# Editing a minibinder against a putative pterin-4-alpha-carbinolamine dehydratase

The starting design is a 93-residue minibinder that lays a helix and a strand against its target, a putative pterin-4-alpha-carbinolamine dehydratase. Every structure and binding outcome described here is computed rather than measured.

Target sequence: MSEQLTAEAINAALADLPDWKYLEGLVTVYKTSTAADALALIAAIGRIAEEQNHHPDLEWRYNRVFLRYVSHDAGGQVTQRDLAAAKAVSETTAGKGATAQPERYPAS

Starting binder: MSREERRRRVREAAPGRRVPAEPVIDSLVAAAEQAIRLFAPDLPDGVDLSLKIASDGPTLKGYVRRDGRLVAAFLREGNEVYELTVEEYREVF

Predicted starting complex, target first:
Amino acid sequence: MSEQLTAEAINAALADLPDWKYLEGLVTVYKTSTAADALALIAAIGRIAEEQNHHPDLEWRYNRVFLRYVSHDAGGQVTQRDLAAAKAVSETTAGKGATAQPERYPAS
Amino acid sequence: MSREERRRRVREAAPGRRVPAEPVIDSLVAAAEQAIRLFAPDLPDGVDLSLKIASDGPTLKGYVRRDGRLVAAFLREGNEVYELTVEEYREVF
Repeated sequence: MSEQLTAEAINAALADLPDWKYLEGLVTVYKTSTAADALALIAAIGRIAEEQNHHPDLEWRYNRVFLRYVSHDAGGQVTQRDLAAAKAVSETTAGKGATAQPERYPAS
Repeated sequence: MSREERRRRVREAAPGRRVPAEPVIDSLVAAAEQAIRLFAPDLPDGVDLSLKIASDGPTLKGYVRRDGRLVAAFLREGNEVYELTVEEYREVF
């Protein structure tokens, strides 16, 4: 049903998604100016998730929002749905003062 | 008792605790915004407000906590959304 992507295909797609990295999923951390700005971002991500019927793992503390997209129906692998979600999130954050710091997403 | 059995017990015990069918994320954001109003526009050092969302196939769950205490927690299974008690939150998370 869902097509799993090879690591090569994922890495090629990430060339166009600088907000994100591949770490057992598509991951990033958005840093905002205030906690209230982080919540506004979470609300926007929630609208995308409902429109796409595809939800991230999300954690928020202070002014940072941690995001991870995987496809559970594809054995926890990354699929085109995860790439589409990551792209939509990047587009909604553009120009809103949030900074993507994918290198800060914790390993393991 | 398995986590799945515990979740089933929550659903079976909670018919009167179903909330309107709104997205879980919107409910969590609203709970967090309410908590933040006391500290606008940002949280002071030493106040630990956090929000978590976890997806597990057909299940979506999440919570808001302030300084280690539950503010609100929700579980969605299919089209049914439940607000969890503190005890249920501890069993599910």

The binder's first strand pairs with a target strand: L51 and I53 form backbone hydrogen bonds with target W60 and L58, respectively, and also rest against them. On either side, binder L49 touches target W60, and binder S55 makes backbone hydrogen bonds to target D57 and H72.

Along the binder's second helix, I25 meets target G46, V29 meets target A43, and A32 meets target L39 and W60. Binder L60 leans on target H55, while target E50 touches binder P23 and forms a salt bridge with binder R76.

Each variant is built from, and compared with, the best design so far, called the template. Residues are the binder's unless labelled as the target's.

## P23A, D42I and L43M

For this binder, P23A, D42I and L43M together are predicted to help binding. Loop residue A23 keeps proline's contact with target E50, while I42 and M43 make no lasting target contact. Elsewhere, I25 gains target I42, S55 settles against target H55, and A32 loses target W60. These contacts do not single out a cause. All three edits enter the template.

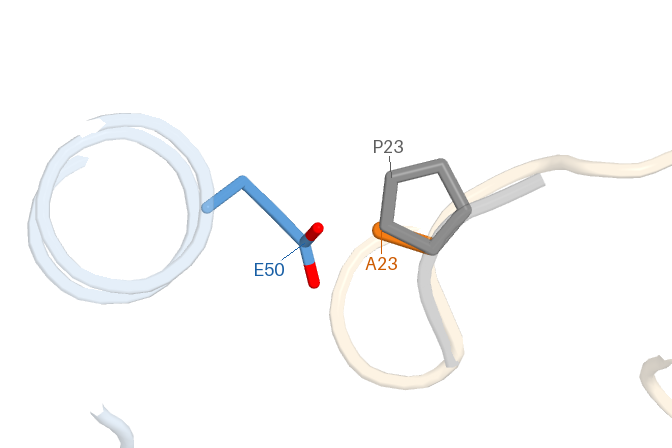
P23A beside target E50, with the old side chain in gray, the new in orange and the target in blue. The close-ups each come from a single predicted structure, whose polar contacts are dashed; the description keeps to bonds found in a majority of the models.

## E33D and R76F

The E33D/R76F variant is predicted to bind far less strongly than the template, and it cannot be placed reliably. E33 only grazes target L39, but R76, on the third strand, forms a salt bridge with target E50 and a hydrogen bond to target H55. Phenylalanine can replace neither, which probably contributes.

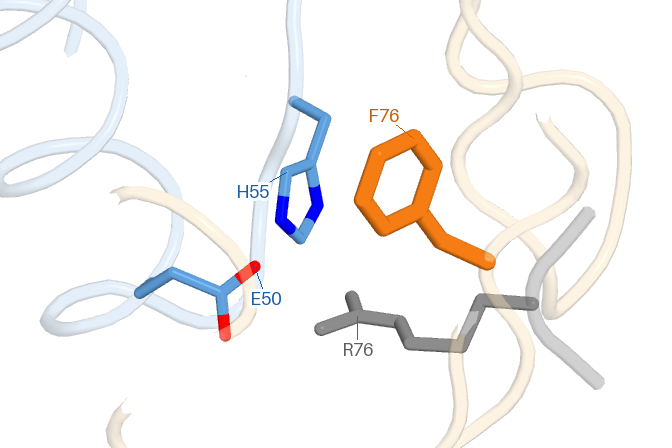
R76F with target E50 and H55.

## I25N and S55I

In the presence of I25N and S55I, modelled binding appears greatly diminished, with no dependable binding position. Asparagine puts a polar amide where I25 covers target I42 and G46. Isoleucine adds branched bulk where S55 sits close to target H55, D57 and H72. Either could be responsible.

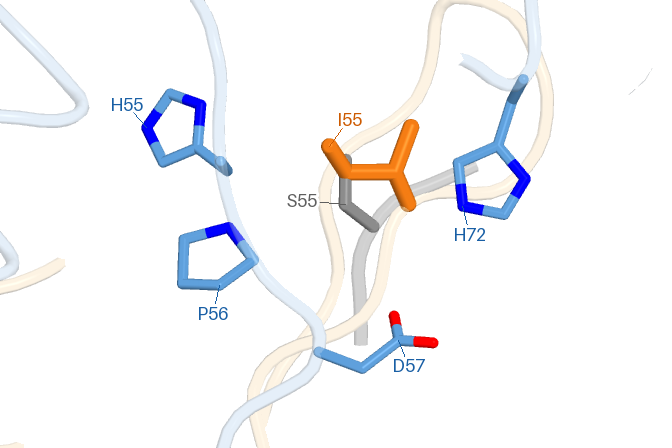
S55I with target H55, P56, D57 and H72.

## V29Y and D56L

Introduce V29Y and D56L and what you get is a large decline in predicted binding. V29 rests on target I42 and A43, whereas tyrosine reaches target G46 and A49 and hydrogen-bonds to target H55. Loop position 56 loses a faint contact with target H72. The binder shifts, perhaps to accommodate the ring: A23 and I25 lose their contacts, while E33 and I36 move onto target L39.

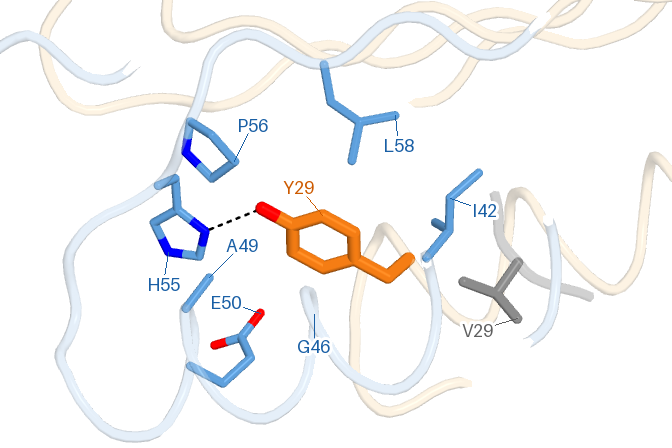
V29Y, with the two binders overlaid, near target I42, G46, A49 and H55.

## D48S, L49P and L51A

D48S, L49P and L51A render the binder far less potent in the prediction. Position 48 still skims target Y62, P49 and A51 still touch target W60, and A51 retains the backbone pairing. However, V29 loses target I42, and S55 loses target H55 and H72. Alanine may leave a hollow, and proline may strain the strand.

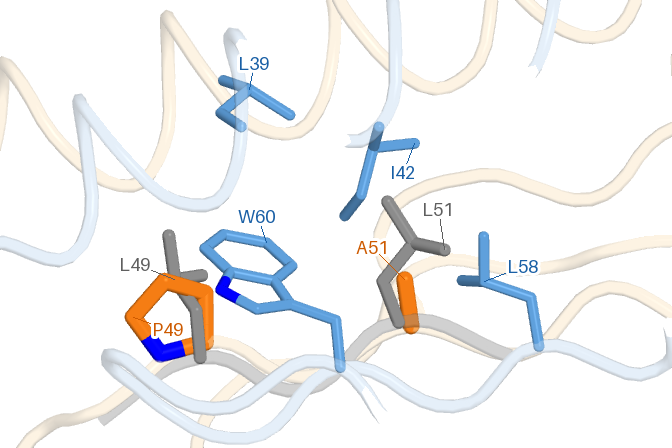
L51A and L49P with target L39, I42, L58 and W60.

## A32Y and L51F

Bearing A32Y and L51F, the binder is expected to bind much less strongly, and no convincing complex emerges. In the template, A32 contacts target L39 and L51 contacts nearby target W60. Two new aromatic rings may overfill this hydrophobic patch.

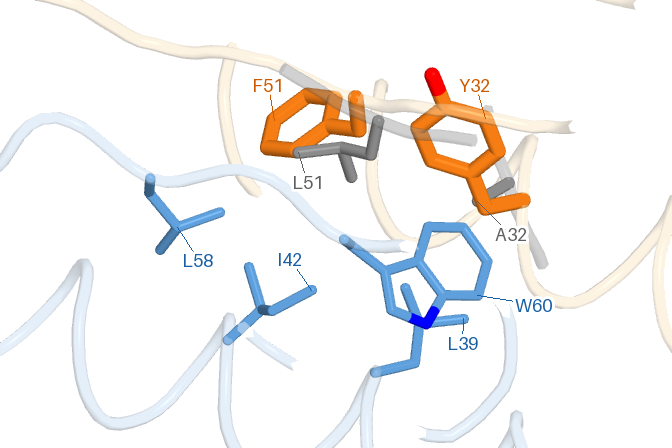
L51F and A32Y with target L39, I42, L58 and W60.

## D48E and K52R

For this binder, D48E with K52R hinders predicted binding. Both edits preserve charge and lengthen the side chain. Loop residue E48 now lies against target Y62 and strand residue R52 against target E59, where contact was marginal, and A32 regains target W60. These added contacts do not explain the decline.

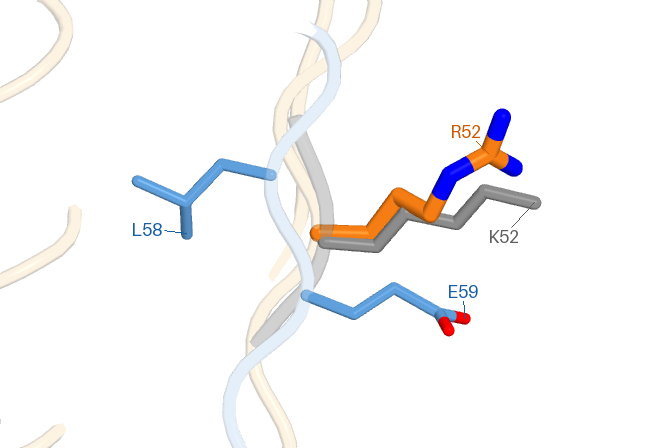
K52R beside target L58 and E59.

## I36R, D48L and L51P

The modelled I36R/D48L/L51P variant seems to bind far less strongly than the template, and its placement is uncertain. I36 only brushes target A35 and L39, as D48 does target Y62. L51P is a likely culprit, since proline lacks the amide hydrogen used in strand pairing, here with target W60. A charge at position 36 may also suit its nonpolar surroundings poorly.

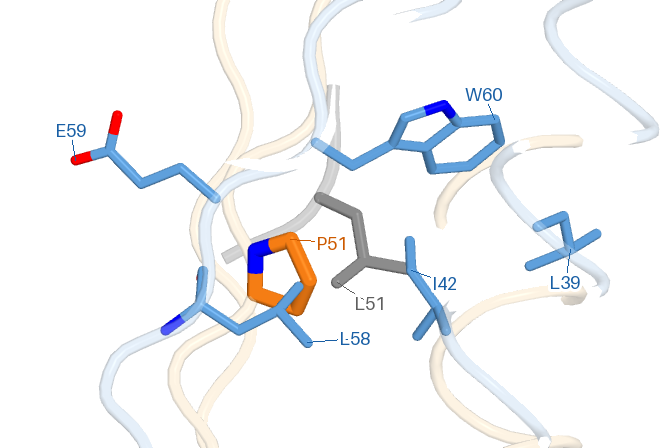
L51P with target L39, I42, L58, E59 and W60.

## V47F and A54R

In the presence of V47F and A54R, predicted binding appears enhanced. On the first strand, A54 hardly reaches target D57, whereas arginine lies against it. The opposite charges may help, although no salt bridge is seen. Loop position 47 makes no stable target contact either way, but its neighbour D48 now engages target Y62. Neither edit can be credited alone, and both join the template.

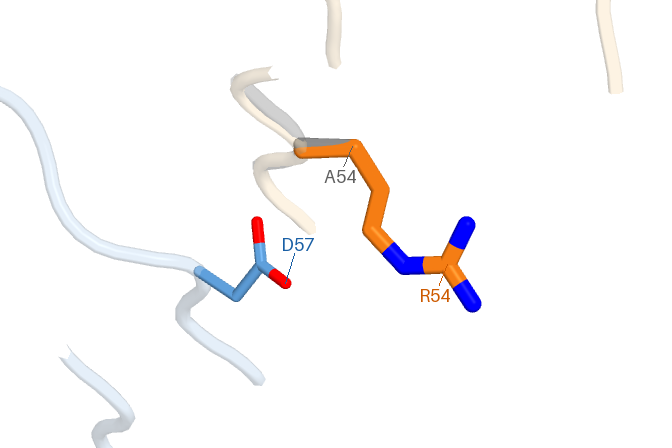
A54R beside target D57.

## S55E and R76G

Introduce S55E and R76G and computed binding falls steeply, leaving no trustworthy arrangement of the pair. Glycine removes the salt bridge to target E50. Glutamate brings length and negative charge to the place where serine bonds with target D57 and H72, so repulsion may add to the loss.

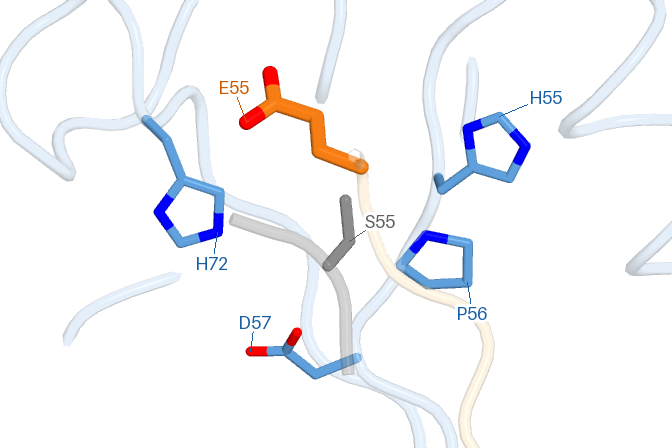
S55E with target H55, P56, D57 and H72.

## L49I, G57N and L60F

L49I, G57N and L60F are predicted to render the binder much less potent, with its position unresolved. The edits move a side-chain branch beside target W60, replace a flexible loop glycine near target H72, and enlarge the second-strand residue touching target H55. Any of these could disturb the fit.

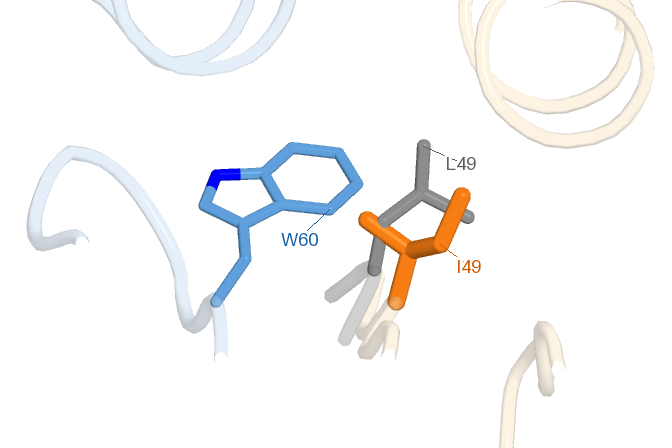
L49I beside target W60.

## A32I, S50T and L51A

Bearing A32I, S50T and L51A, the binder has much weaker predicted binding. I32 adds target W60 to its contact with target L39, T50 meets target R61, and K52 gains a salt bridge with target E59. A51 keeps its backbone pairing, but V29 loses target I42 and D48 loses target Y62. As with the earlier L51A variant, backbone bonds may be insufficient without leucine's bulk.

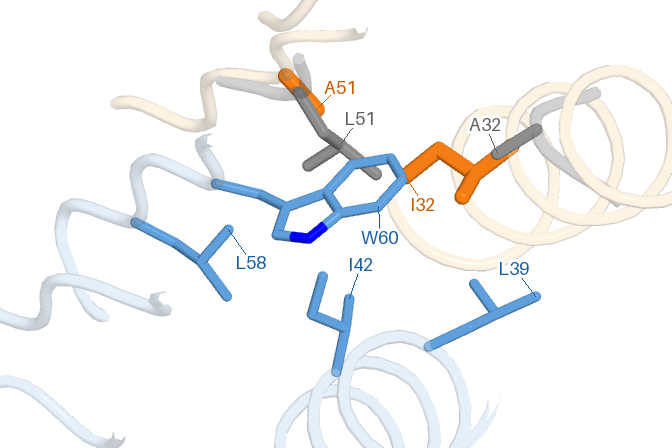
L51A and A32I with target L39, I42, L58 and W60.

## L51T and R54A

For this binder, L51T with R54A is expected to hinder binding severely, and no reliable complex forms. R54A removes the arginine lying against target D57, but earlier templates dock with alanine there. Suspicion therefore falls more on threonine, which offers target W60 a smaller, more polar partner than leucine.

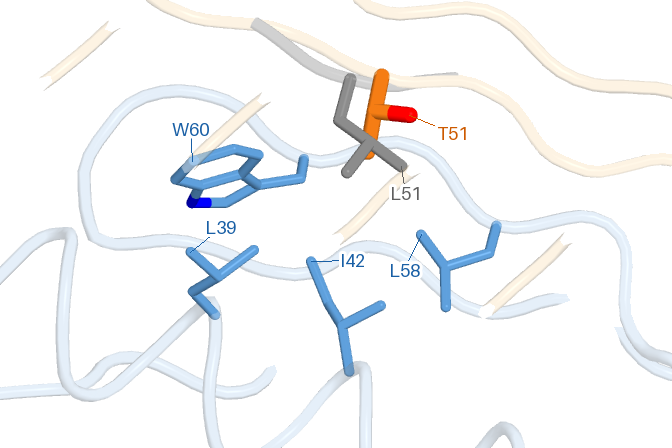
L51T with target L39, I42, L58 and W60.

## A32G and R54F

In the prediction, the A32G/R54F variant binds far less strongly than the template. Two contacts fade: position 32 with target L39, and position 54 with target D57. Glycine removes a methyl group and may loosen the helix, while phenylalanine offers the aspartate no complementary charge.

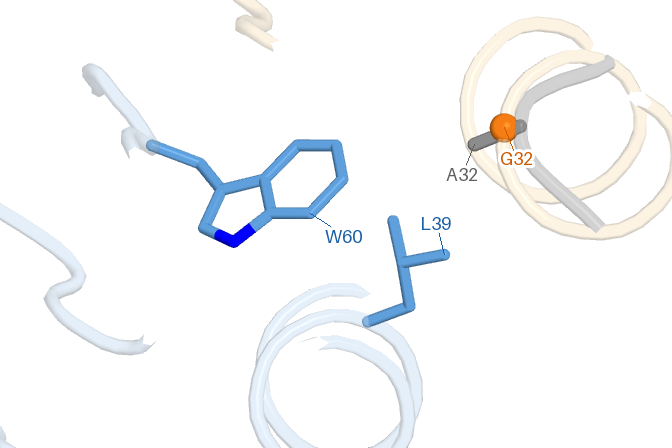
A32G with target L39 and W60.

## A32D, I36V and R76Y

In the presence of A32D, I36V and R76Y, computed binding appears sharply diminished, without a credible docking position. Aspartate puts a charge against hydrophobic target L39, and tyrosine cannot keep the salt bridge to target E50. Both seem likelier causes than trimming the peripheral I36.

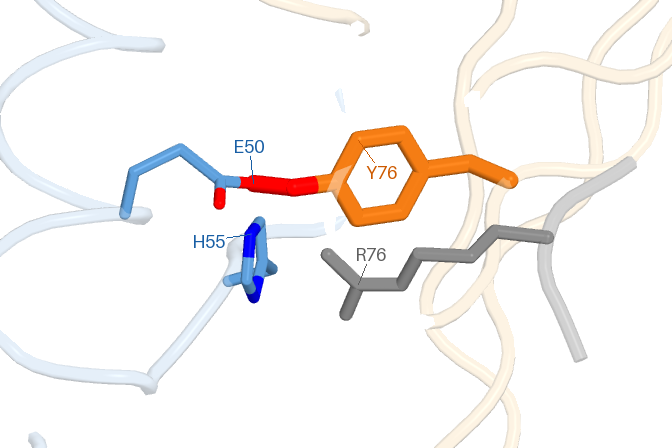
R76Y with target E50 and H55.

## A23V and L49E

Introduce A23V and L49E and the result is a large drop in predicted binding. V23 loses alanine's contact with target E50. E49 gives up leucine's contact with target W60 and sits near target E59, where the like charges probably repel. I36 gains target A35, L39 and W60, but I25 and V29 both lose target I42.

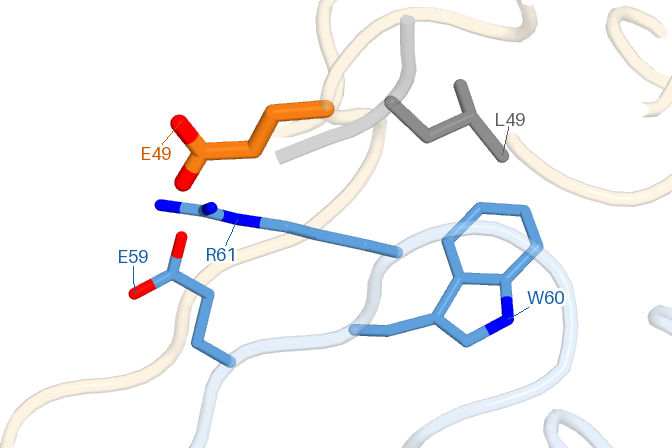
L49E, with the two binders overlaid, near target E59, W60 and R61.

## L51R and S55K

L51R and S55K render the modelled binder far less potent, and where it sits becomes unclear. Long, positive side chains replace a hydrophobic residue against target W60 and a compact one against target H55. Crowding and the cost of burying charge are plausible explanations.

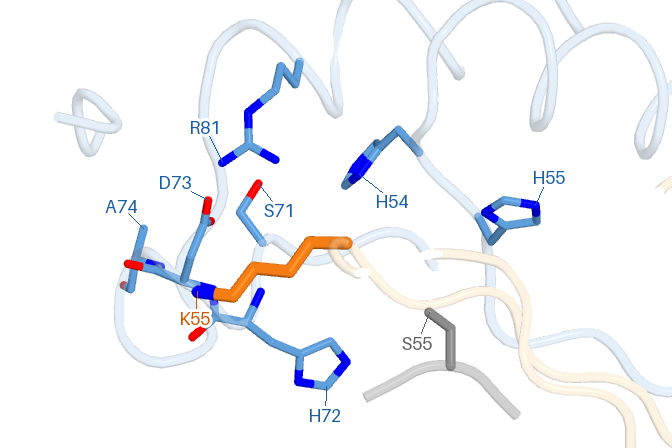
S55K, overlaid on the template's pose, near target H55, H72, D73 and R81.

## I25T and S55D

Bearing I25T and S55D, the binder is predicted to bind less strongly. T25 still touches target I42 and G46, and D55 keeps serine's contacts with target H55, D57 and H72, so the contacts leave the decline unexplained. Reduced hydrophobic surface at position 25, or negative charge near target D57, may matter.

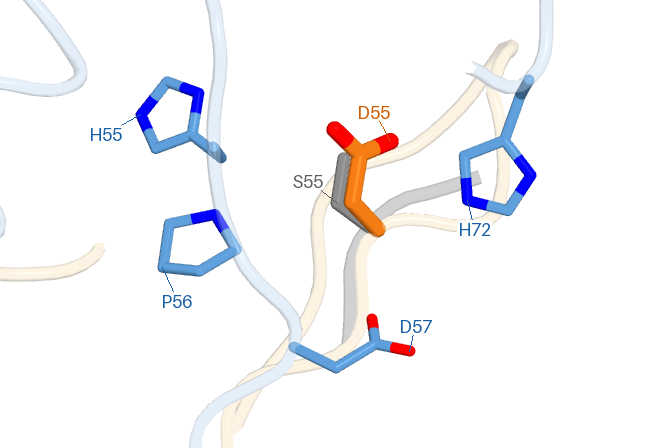
S55D with target H55, P56, D57 and H72.

## The final design

The best design carries P23A, D42I, L43M, V47F and A54R. It is predicted to bind better than the start, with a confidently modelled interface.

Final binder: MSREERRRRVREAAPGRRVPAEAVIDSLVAAAEQAIRLFAPIMPDGFDLSLKIRSDGPTLKGYVRRDGRLVAAFLREGNEVYELTVEEYREVF

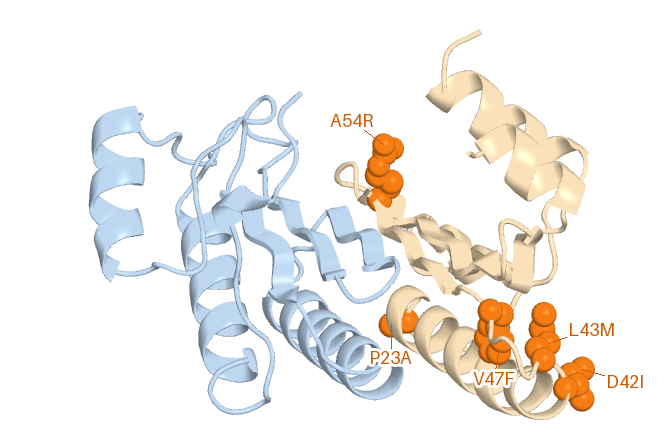
The final complex, with the target in pale blue, the binder in pale orange and side chains that differ from the start as orange spheres.

## What this target wants from a binder

The predictions favor a strand paired with target L58 and W60 through binder I53 and L51, with leucine at both 49 and 51. Beside it, they favor a helix presenting aliphatic I25 and V29 and a small A32 to the target surface from L39 to G46. Around this core, they favor a small residue at 23, serine at 55, leucine at 60, and arginines at 54 and 76 facing target D57 and E50.

Because edits come in groups, these individual preferences are inferences. Still, the predictions argue against replacing L51 or R76, placing aromatic rings at 29 or 32, adding bulk or charge at 55, and putting polar or charged side chains at 25, 32 or 49.